# Varying an antibody Fv against TatB

The Fv covers a helical face of the preprotein translocase subunit TatB from Actinomycetes, along with the neighboring loop and strand. This surface combines a hydrophobic patch with several arginines.

Target sequence: MTFPDEVLDCRGQRCPLPVIAAARRLPELPVGSVVRVLADDPAAAVDIPAWCRMRGQEFLGTVTGADGPGYDVRRRH

Starting Fv: VH: QVQLQESGPGLVKPSETLSLTCTVSGFSMSPSELHWVRQAPGKGLEWLGVIASSGSAGYNTPFTSRLTISVDTSKNQFSLKLSSVTAADTAVYYCARGTDEDPMHWGQGTLVTVSS VL: EIVLTQSPDFQSVTPKEKVTITCRASQSVYKNLHWYQQKPDQSPKLLIKHASKLESGIPSRFSGSGSGTDFTLTINSLEAEDAATYYCQQEYTSPWTFGQGTKLEIK

Computed backbone of the complex, before any changes:
Amino acid sequence: MTFPDEVLDCRGQRCPLPVIAAARRLPELPVGSVVRVLADDPAAAVDIPAWCRMRGQEFLGTVTGADGPGYDVRRRH
Amino acid sequence: QVQLQESGPGLVKPSETLSLTCTVSGFSMSPSELHWVRQAPGKGLEWLGVIASSGSAGYNTPFTSRLTISVDTSKNQFSLKLSSVTAADTAVYYCARGTDEDPMHWGQGTLVTVSS
Amino acid sequence: EIVLTQSPDFQSVTPKEKVTITCRASQSVYKNLHWYQQKPDQSPKLLIKHASKLESGIPSRFSGSGSGTDFTLTINSLEAEDAATYYCQQEYTSPWTFGQGTKLEIK
């Protein structure tokens, strides 16, 4: 079980809003930190990994639980 | 240096659609996003929505039924359409560019008056 | 929605005085809080990003501090050109929201 350093709750928001929120939050955390983005817009499954590739951040995978889909992202730089 | 210029008609009749364009000049549009913000005369700032260079747009809740934001990346142009306008939509409309590291940098704004 | 409440709404000030403007968020925005200056008939201009980072080209008399819910913009020695309305803005979560503004005038 992966434990993120921070959970960013973007449920109820449509893309690109969860991606922009992650982009704003991640640089304020130490390199190596993991943020779990909670998002129920199906587009997030494509957009969050794509943003990670574009920005050189690490997409760790999807975690699904009681809160719905979570997307784990690690700050690489 | 990226520059932003809003353009469009300054007068719109009630019930019609307000239509604005923001032209971005400078470097690549990616990886940035473009916001629309308005300011009614003598009032504060109201965020309307945002569009990523991918074309995905997100809107402030009160505007989800009336507002469309779009992009033409081949022309470096962003568009705002706000339908069914009333006098309450009279404002200066700004486009503003943001990136991962930098918060909004604003265009000069364009006044739109909604009047019969 | 995160409400940002600025204080004061208005202040009449004498040049060379120290001016302090506060912004209180209805919930934590961490350091995702920015300050803008808007002079009459102009667009907003970024002053301070991420609570305390001075934007390039902005005079050093401007500074910002705070995190979480309580933030402060300080002008250490006010100049006449600083007469403007100042806004805080959060970018922690959508919708992005602004404080109601603080208008500074020169006595």

Numbering runs sequentially along each chain, and binder residues are marked VH or VL. Initially, the Fv covered target P16, L17 and I20, while its acidic side chains paired with target R24 and R55. Every structure and effect on binding here was computed, reflecting a model's judgment of the interface rather than a measurement.

## Trial 1

VH A57Y + VH D100S was predicted to impair binding relative to the start, which remained the working design. VH A57 in CDR-H2 had grazed target C15 and P16, and VH D100 in CDR-H3 had formed a salt bridge with target R55. The variant could not be placed reliably; added bulk or lost charge may have contributed.

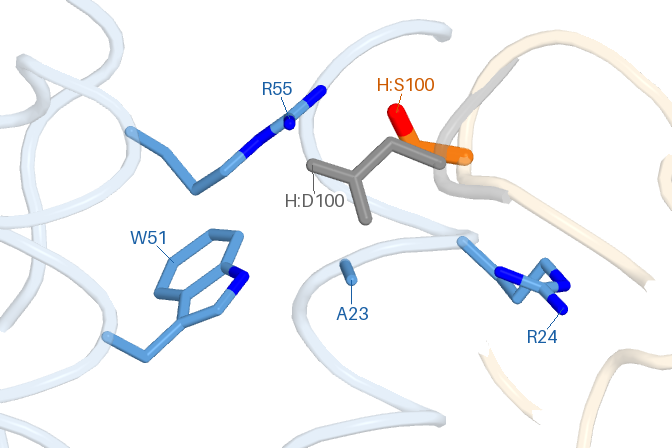
VH D100S overlaid on the earlier pose near target R24 and R55, with the old side chain gray, the new one orange and target residues blue. Each close-up shows one of several predicted models, with close polar atoms joined by dashes; some don't hold up in repeat predictions, and the text doesn't count them.

## Trial 2

VH A57T alone was predicted to destabilize the complex and was dropped. No dependable binding geometry emerged. Alanine's faint contact with target C15 and P16 explained little, though the site may lack room for larger residues.

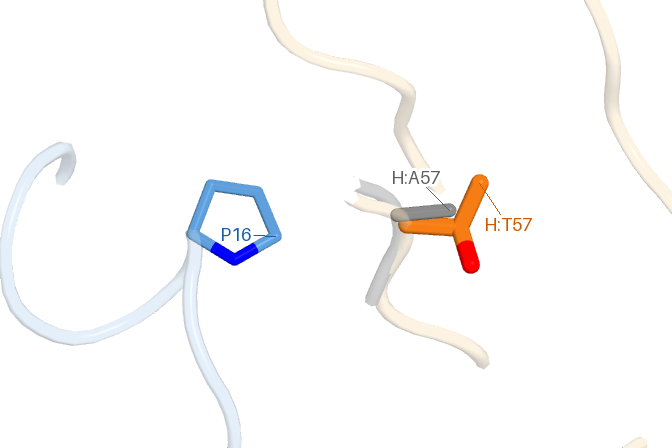
VH A57T beside target P16.

## Trial 3

VH S56N + VL S94Y + VL W96M was predicted to impair binding and was set aside. VH S56 in CDR-H2 had rested against target P16, while VL S94 and VL W96 in CDR-L3 had covered target L17 and I20. The new pose was uncertain, perhaps because all three mutations altered the fit to one hydrophobic patch.

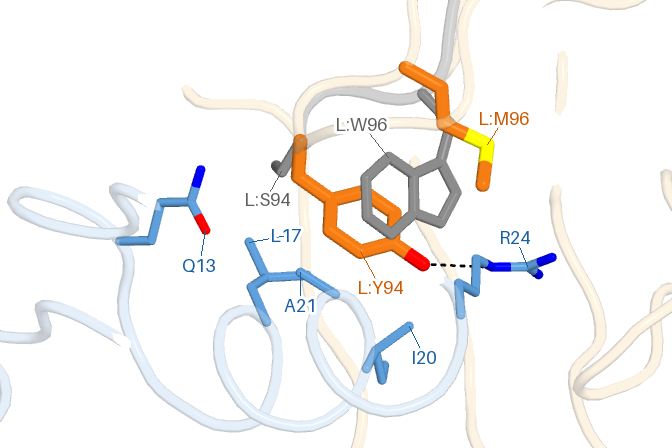
VL S94Y and VL W96M near target Q13, L17 and I20.

## Trial 4

VH E33N + VH S56F + VL K31H was predicted to destabilize the complex and was discarded. Asparagine removed the CDR-H1 charge that had paired with target R24, phenylalanine added bulk beside target P16, and histidine replaced a CDR-L1 lysine that had skimmed target E28. No reliable pose emerged, and the effects could not be separated.

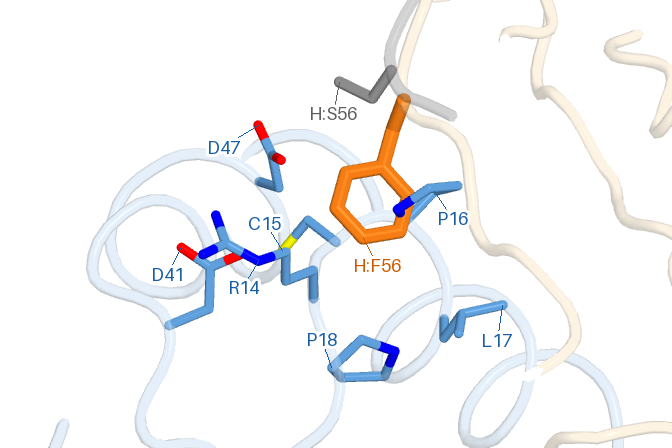
VH S56F overlaid on the earlier pose near target C15, P16 and L17.

## Trial 5

VH D100S + VL Y92L was predicted to impair binding, so the start stayed in place. Serine could not reproduce the salt bridge to target R55, and leucine removed a CDR-L3 ring that had lain against target L8. Either might have mattered, but the variant's placement was unresolved.

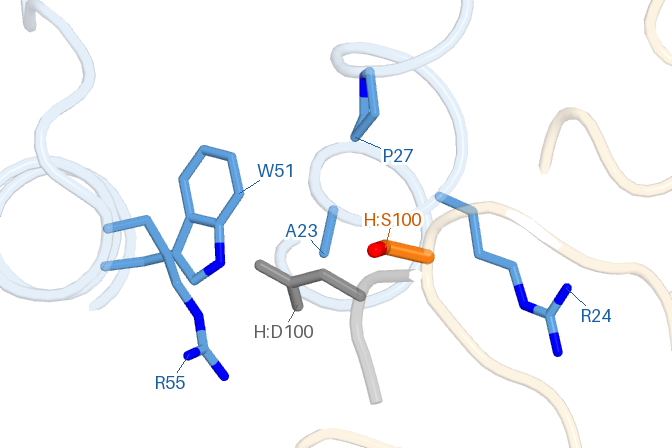
VH D100S near target A23, R24 and R55.

## Trial 6

VH A52L + VL T93N was predicted to improve binding greatly and became the working design. In CDR-H2, alanine had reached only target P16, whereas leucine also reached target I20. In CDR-L3, asparagine kept threonine's hydrogen bond to target Q13 and added one to the backbone of target D9.

Together, the wider nonpolar contact and extra bond apparently outweighed losses at target R55, namely packing by VH P31 and VH D100 and a salt bridge from VH E101.

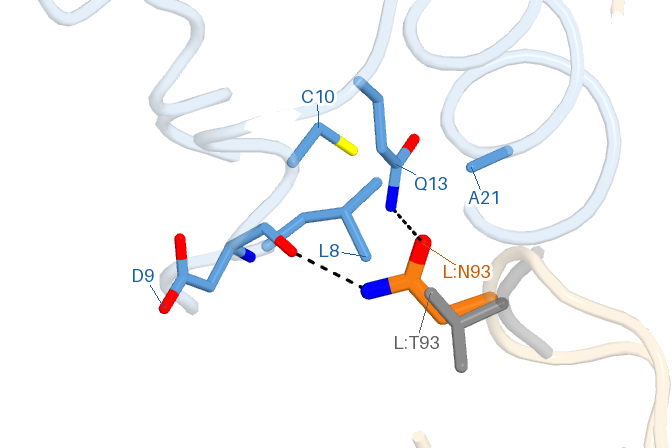
VL T93N near target D9 and Q13.

## Trial 7

VH E33T was predicted to destabilize the complex severely and was rejected. Glutamate had touched target I20 and formed a salt bridge with target R24, while the threonine variant had no trustworthy pose. This single mutation suggested that the position needed glutamate's reach, its negative charge, or both.

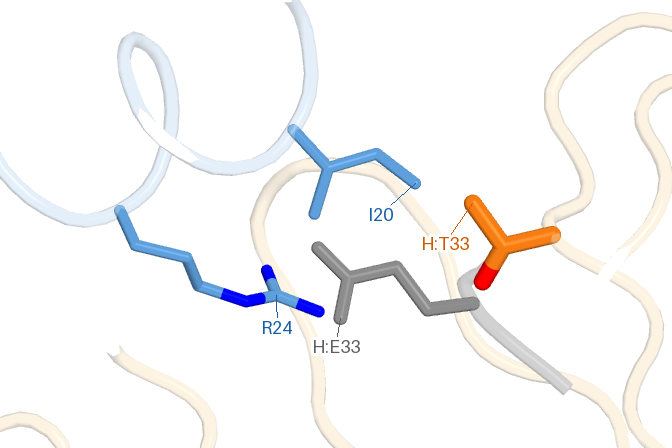
VH E33T with target I20 and R24.

## Trial 8

VL N32S was predicted to stabilize the complex and was carried forward. The smaller CDR-L1 residue kept a hydrogen bond to target E28 but no longer pressed against it, and VH D100 gained packing with target R24. Trimming the side chain may have let neighboring loops settle more comfortably.

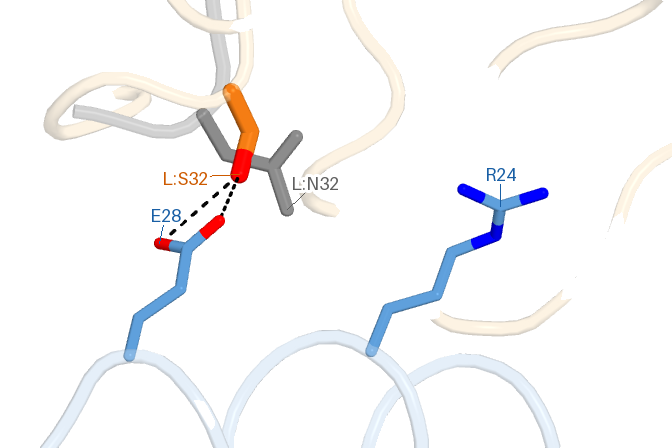
VL N32S near target R24 and E28.

## Trial 9

VH T99I + VH M104Y + VL N93T was predicted to impair binding and was not kept. In CDR-H3, VH I99 lost the backbone hydrogen bond to target R24 and only brushed target R55. VH Y104 grazed target R24, where methionine had made no lasting contact. VL T93 still bonded to target Q13 but not D9.

VH D100 also lost packing with target A23 and R24. New contacts elsewhere with target R24 and Q13 apparently did not compensate.

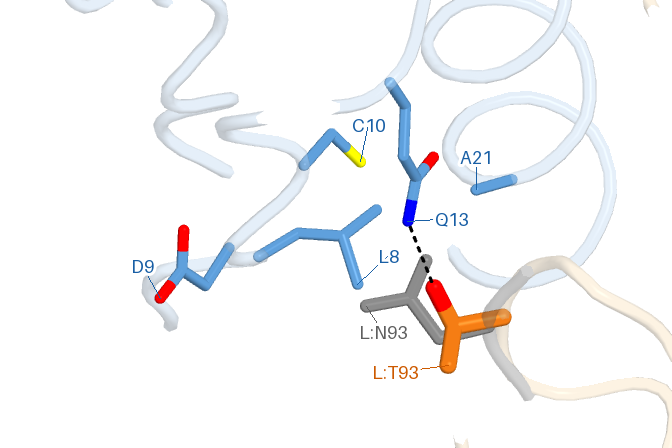
VL N93T near target D9 and Q13.

## Trial 10

VH S56L was predicted to destabilize the complex and was dropped. Serine and leucine both lay against target P16, so the contacts did not explain the result. A more hydrophobic residue is not automatically an advantage beside a nonpolar patch.

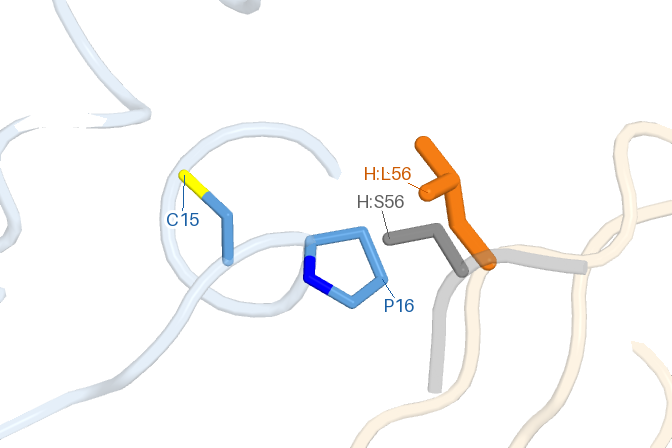
VH S56L beside target C15 and P16.

## Trial 11

VH E33S + VL Y30W + VL N93L was predicted to impair binding sharply and was discarded. The mutations removed the charge facing target R24, enlarged the CDR-L1 ring against target E6 and R25, and eliminated the amide bonded to target D9 and Q13. The pose became uncertain, plausibly through the loss of two polar anchors.

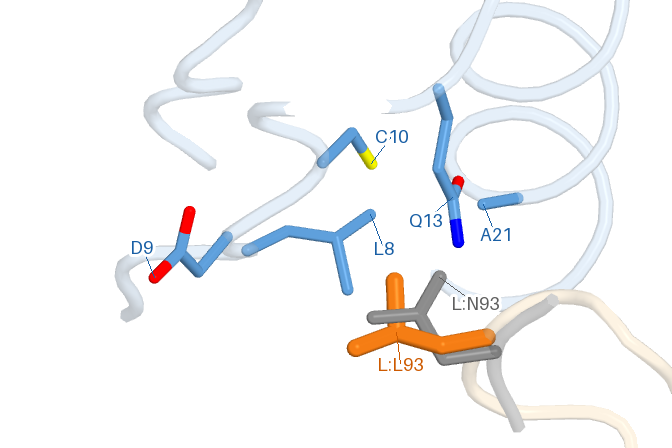
VL N93L near target D9 and Q13.

## Trial 12

VH S56D + VH T99A + VL S94V was predicted to destabilize the complex greatly, leaving the working design unchanged. VH D56 still met target P16, and VH A99 kept the backbone bond to target R24. VL V94 still touched target L17 but exchanged a backbone hydrogen bond to target Q13 for packing.

VL N93 also lost its bond to target Q13, and VH D100 its packing with target A23 and R24. These losses may have outweighed new contacts with target E6, L8 and R24.

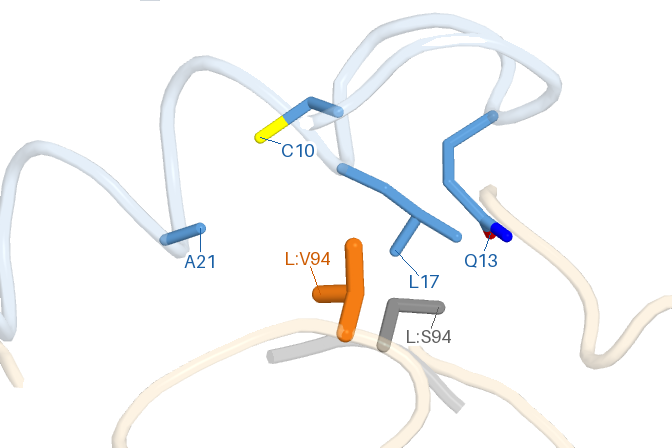
VL S94V near target Q13 and L17.

## Trial 13

VH S56D + VL Y30R + VL W96S was predicted to impair binding severely and was rejected. Serine removed the large ring covering target L17 and I20, arginine put positive charge near target R25, and aspartate put negative charge beside target P16. Each was a plausible cost, but there was no reliable pose to examine.

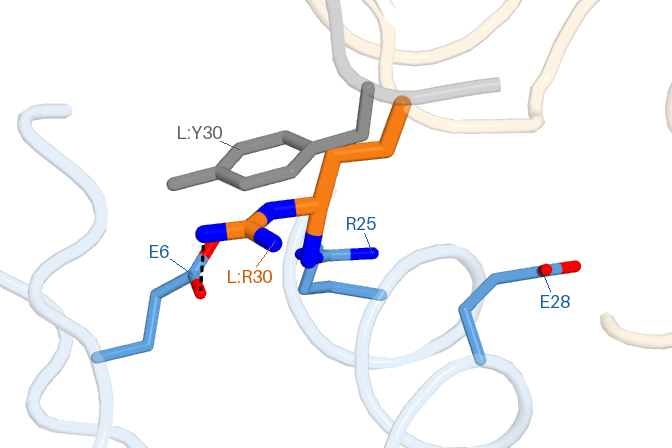
VL Y30R near target E6, R25 and E28.

## Trial 14

VH L52A + VH G58A + VH D100S was predicted to destabilize the complex markedly and was set aside. VH L52 had spanned target P16 and I20, VH G58 in CDR-H2 had skimmed target P16 and L17, and VH D100 had contacted target A23, R24 and R55. The variant's placement was unclear, possibly because two shortened side chains covered less surface.

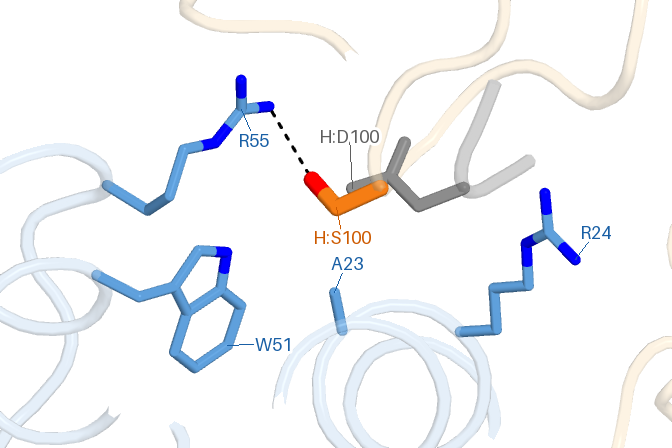
VH D100S with target A23, R24 and R55.

## Trial 15

VH V50I was predicted to impair binding and was not retained. Both residues met target I20 from CDR-H2, and VL W96 gained contact with target R24. However, framework residue VH W47 lost target L17, and VH T99 lost its backbone bond to target R24. One extra carbon may have shifted an already snug fit.

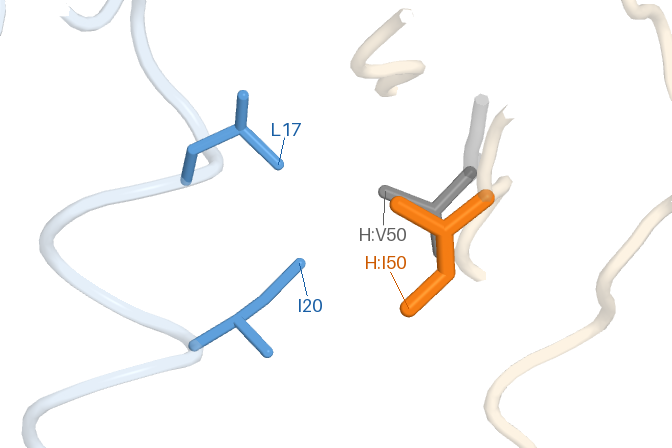
VH V50I near target L17 and I20.

## Trial 16

VL S94R was predicted to destabilize the complex severely and was dropped. Serine had nestled against target L17 and made a backbone hydrogen bond to target Q13. Arginine yielded no dependable pose, suggesting that a long, charged side chain fitted poorly here.

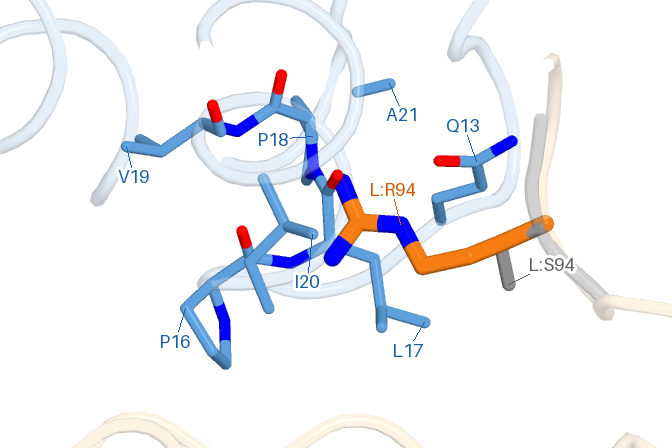
VL S94R overlaid on the earlier pose near target Q13, L17 and I20.

## Trial 17

VH D100Y + VL Y30K + VL E91M was predicted to improve binding and became the working design. VH Y100 gave up target A23 and the salt bridge to target R55, lying instead against target R24 and P27. VL K30 kept contact with target R25 but not E6. In CDR-L3, VL M91 still packed against target R24 without glutamate's salt bridge, and VH P103 gained a backbone hydrogen bond to that arginine.

Arginine offers a hydrocarbon stem and a flat face as well as charge, which may explain why this combination could afford to lose two salt bridges.

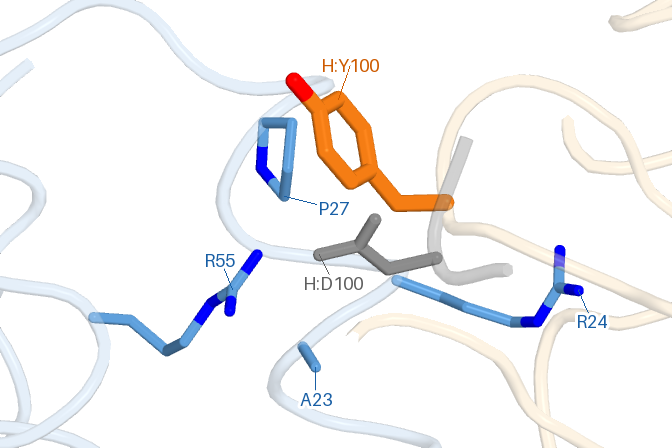
VH D100Y near target R24, P27 and R55.

## Trial 18

VL M91E + VL Y92F + VL N93H was predicted to impair binding greatly and was discarded. Glutamate restored the salt bridge to target R24, but phenylalanine lost tyrosine's contacts with target L8 and R25. Histidine bonded to target Q13 but not D9.

Elsewhere, VH W47 lost target L17, while VH P103 and VL H50 lost bonds to target R24 and E28, respectively. New contacts with target E6 and E28 seemingly could not offset this disruption.

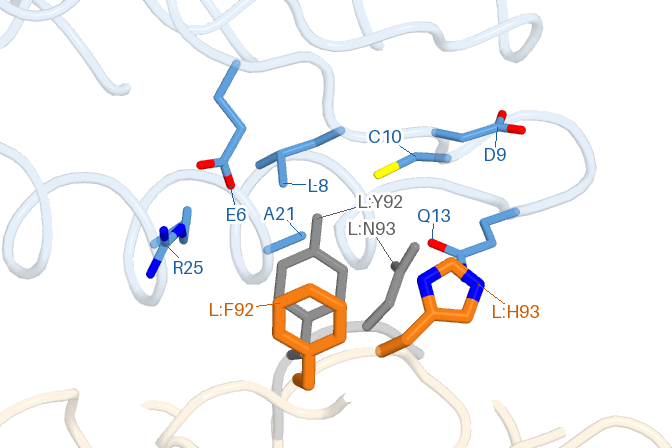
VL N93H and VL Y92F near target L8, D9, Q13 and R25.

## The final design

The best design came from trial 17 and was predicted to bind far better than the start. It carried VH A52L + VH D100Y + VL Y30K + VL N32S + VL E91M + VL T93N.

Final Fv: VH: QVQLQESGPGLVKPSETLSLTCTVSGFSMSPSELHWVRQAPGKGLEWLGVILSSGSAGYNTPFTSRLTISVDTSKNQFSLKLSSVTAADTAVYYCARGTYEDPMHWGQGTLVTVSS VL: EIVLTQSPDFQSVTPKEKVTITCRASQSVKKSLHWYQQKPDQSPKLLIKHASKLESGIPSRFSGSGSGTDFTLTINSLEAEDAATYYCQQMYNSPWTFGQGTKLEIK

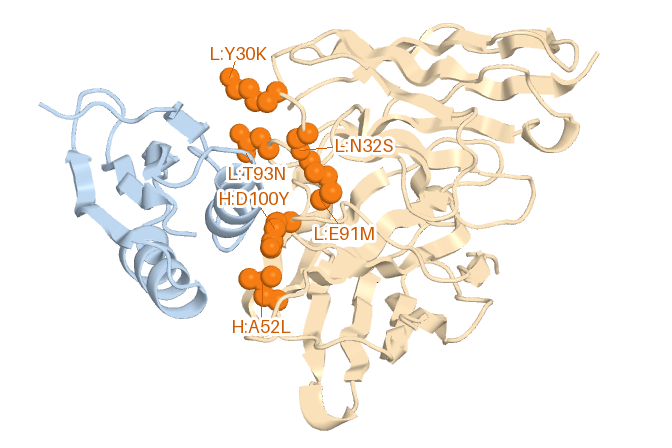
The whole final complex, with the target pale blue, the binder pale orange and side chains that differ from the start as orange spheres.

## What this target wants from a binder

The predictions favored nonpolar cover over target P16, L17 and I20, supplied by VH W47, VH V50, VH L52 and VL W96. Around target R24, they favored one acidic partner, VH E33, backbone bonds from VH T99 and VH P103, and packing from VH Y100 and VL M91, although those last two arrived together with VL K30.

Toward the strand and loop, the preferred design placed the ring of VL Y92 on target L8 and the amide of VL N93 against target D9 and Q13. Small residues were favored at VL 32, VL 94, VH 56 and VH 57.

The predictions argued against enlarging those small residues or VH V50, replacing VH E33 with a short neutral residue, and combinations that sacrificed VL N93 or VL W96.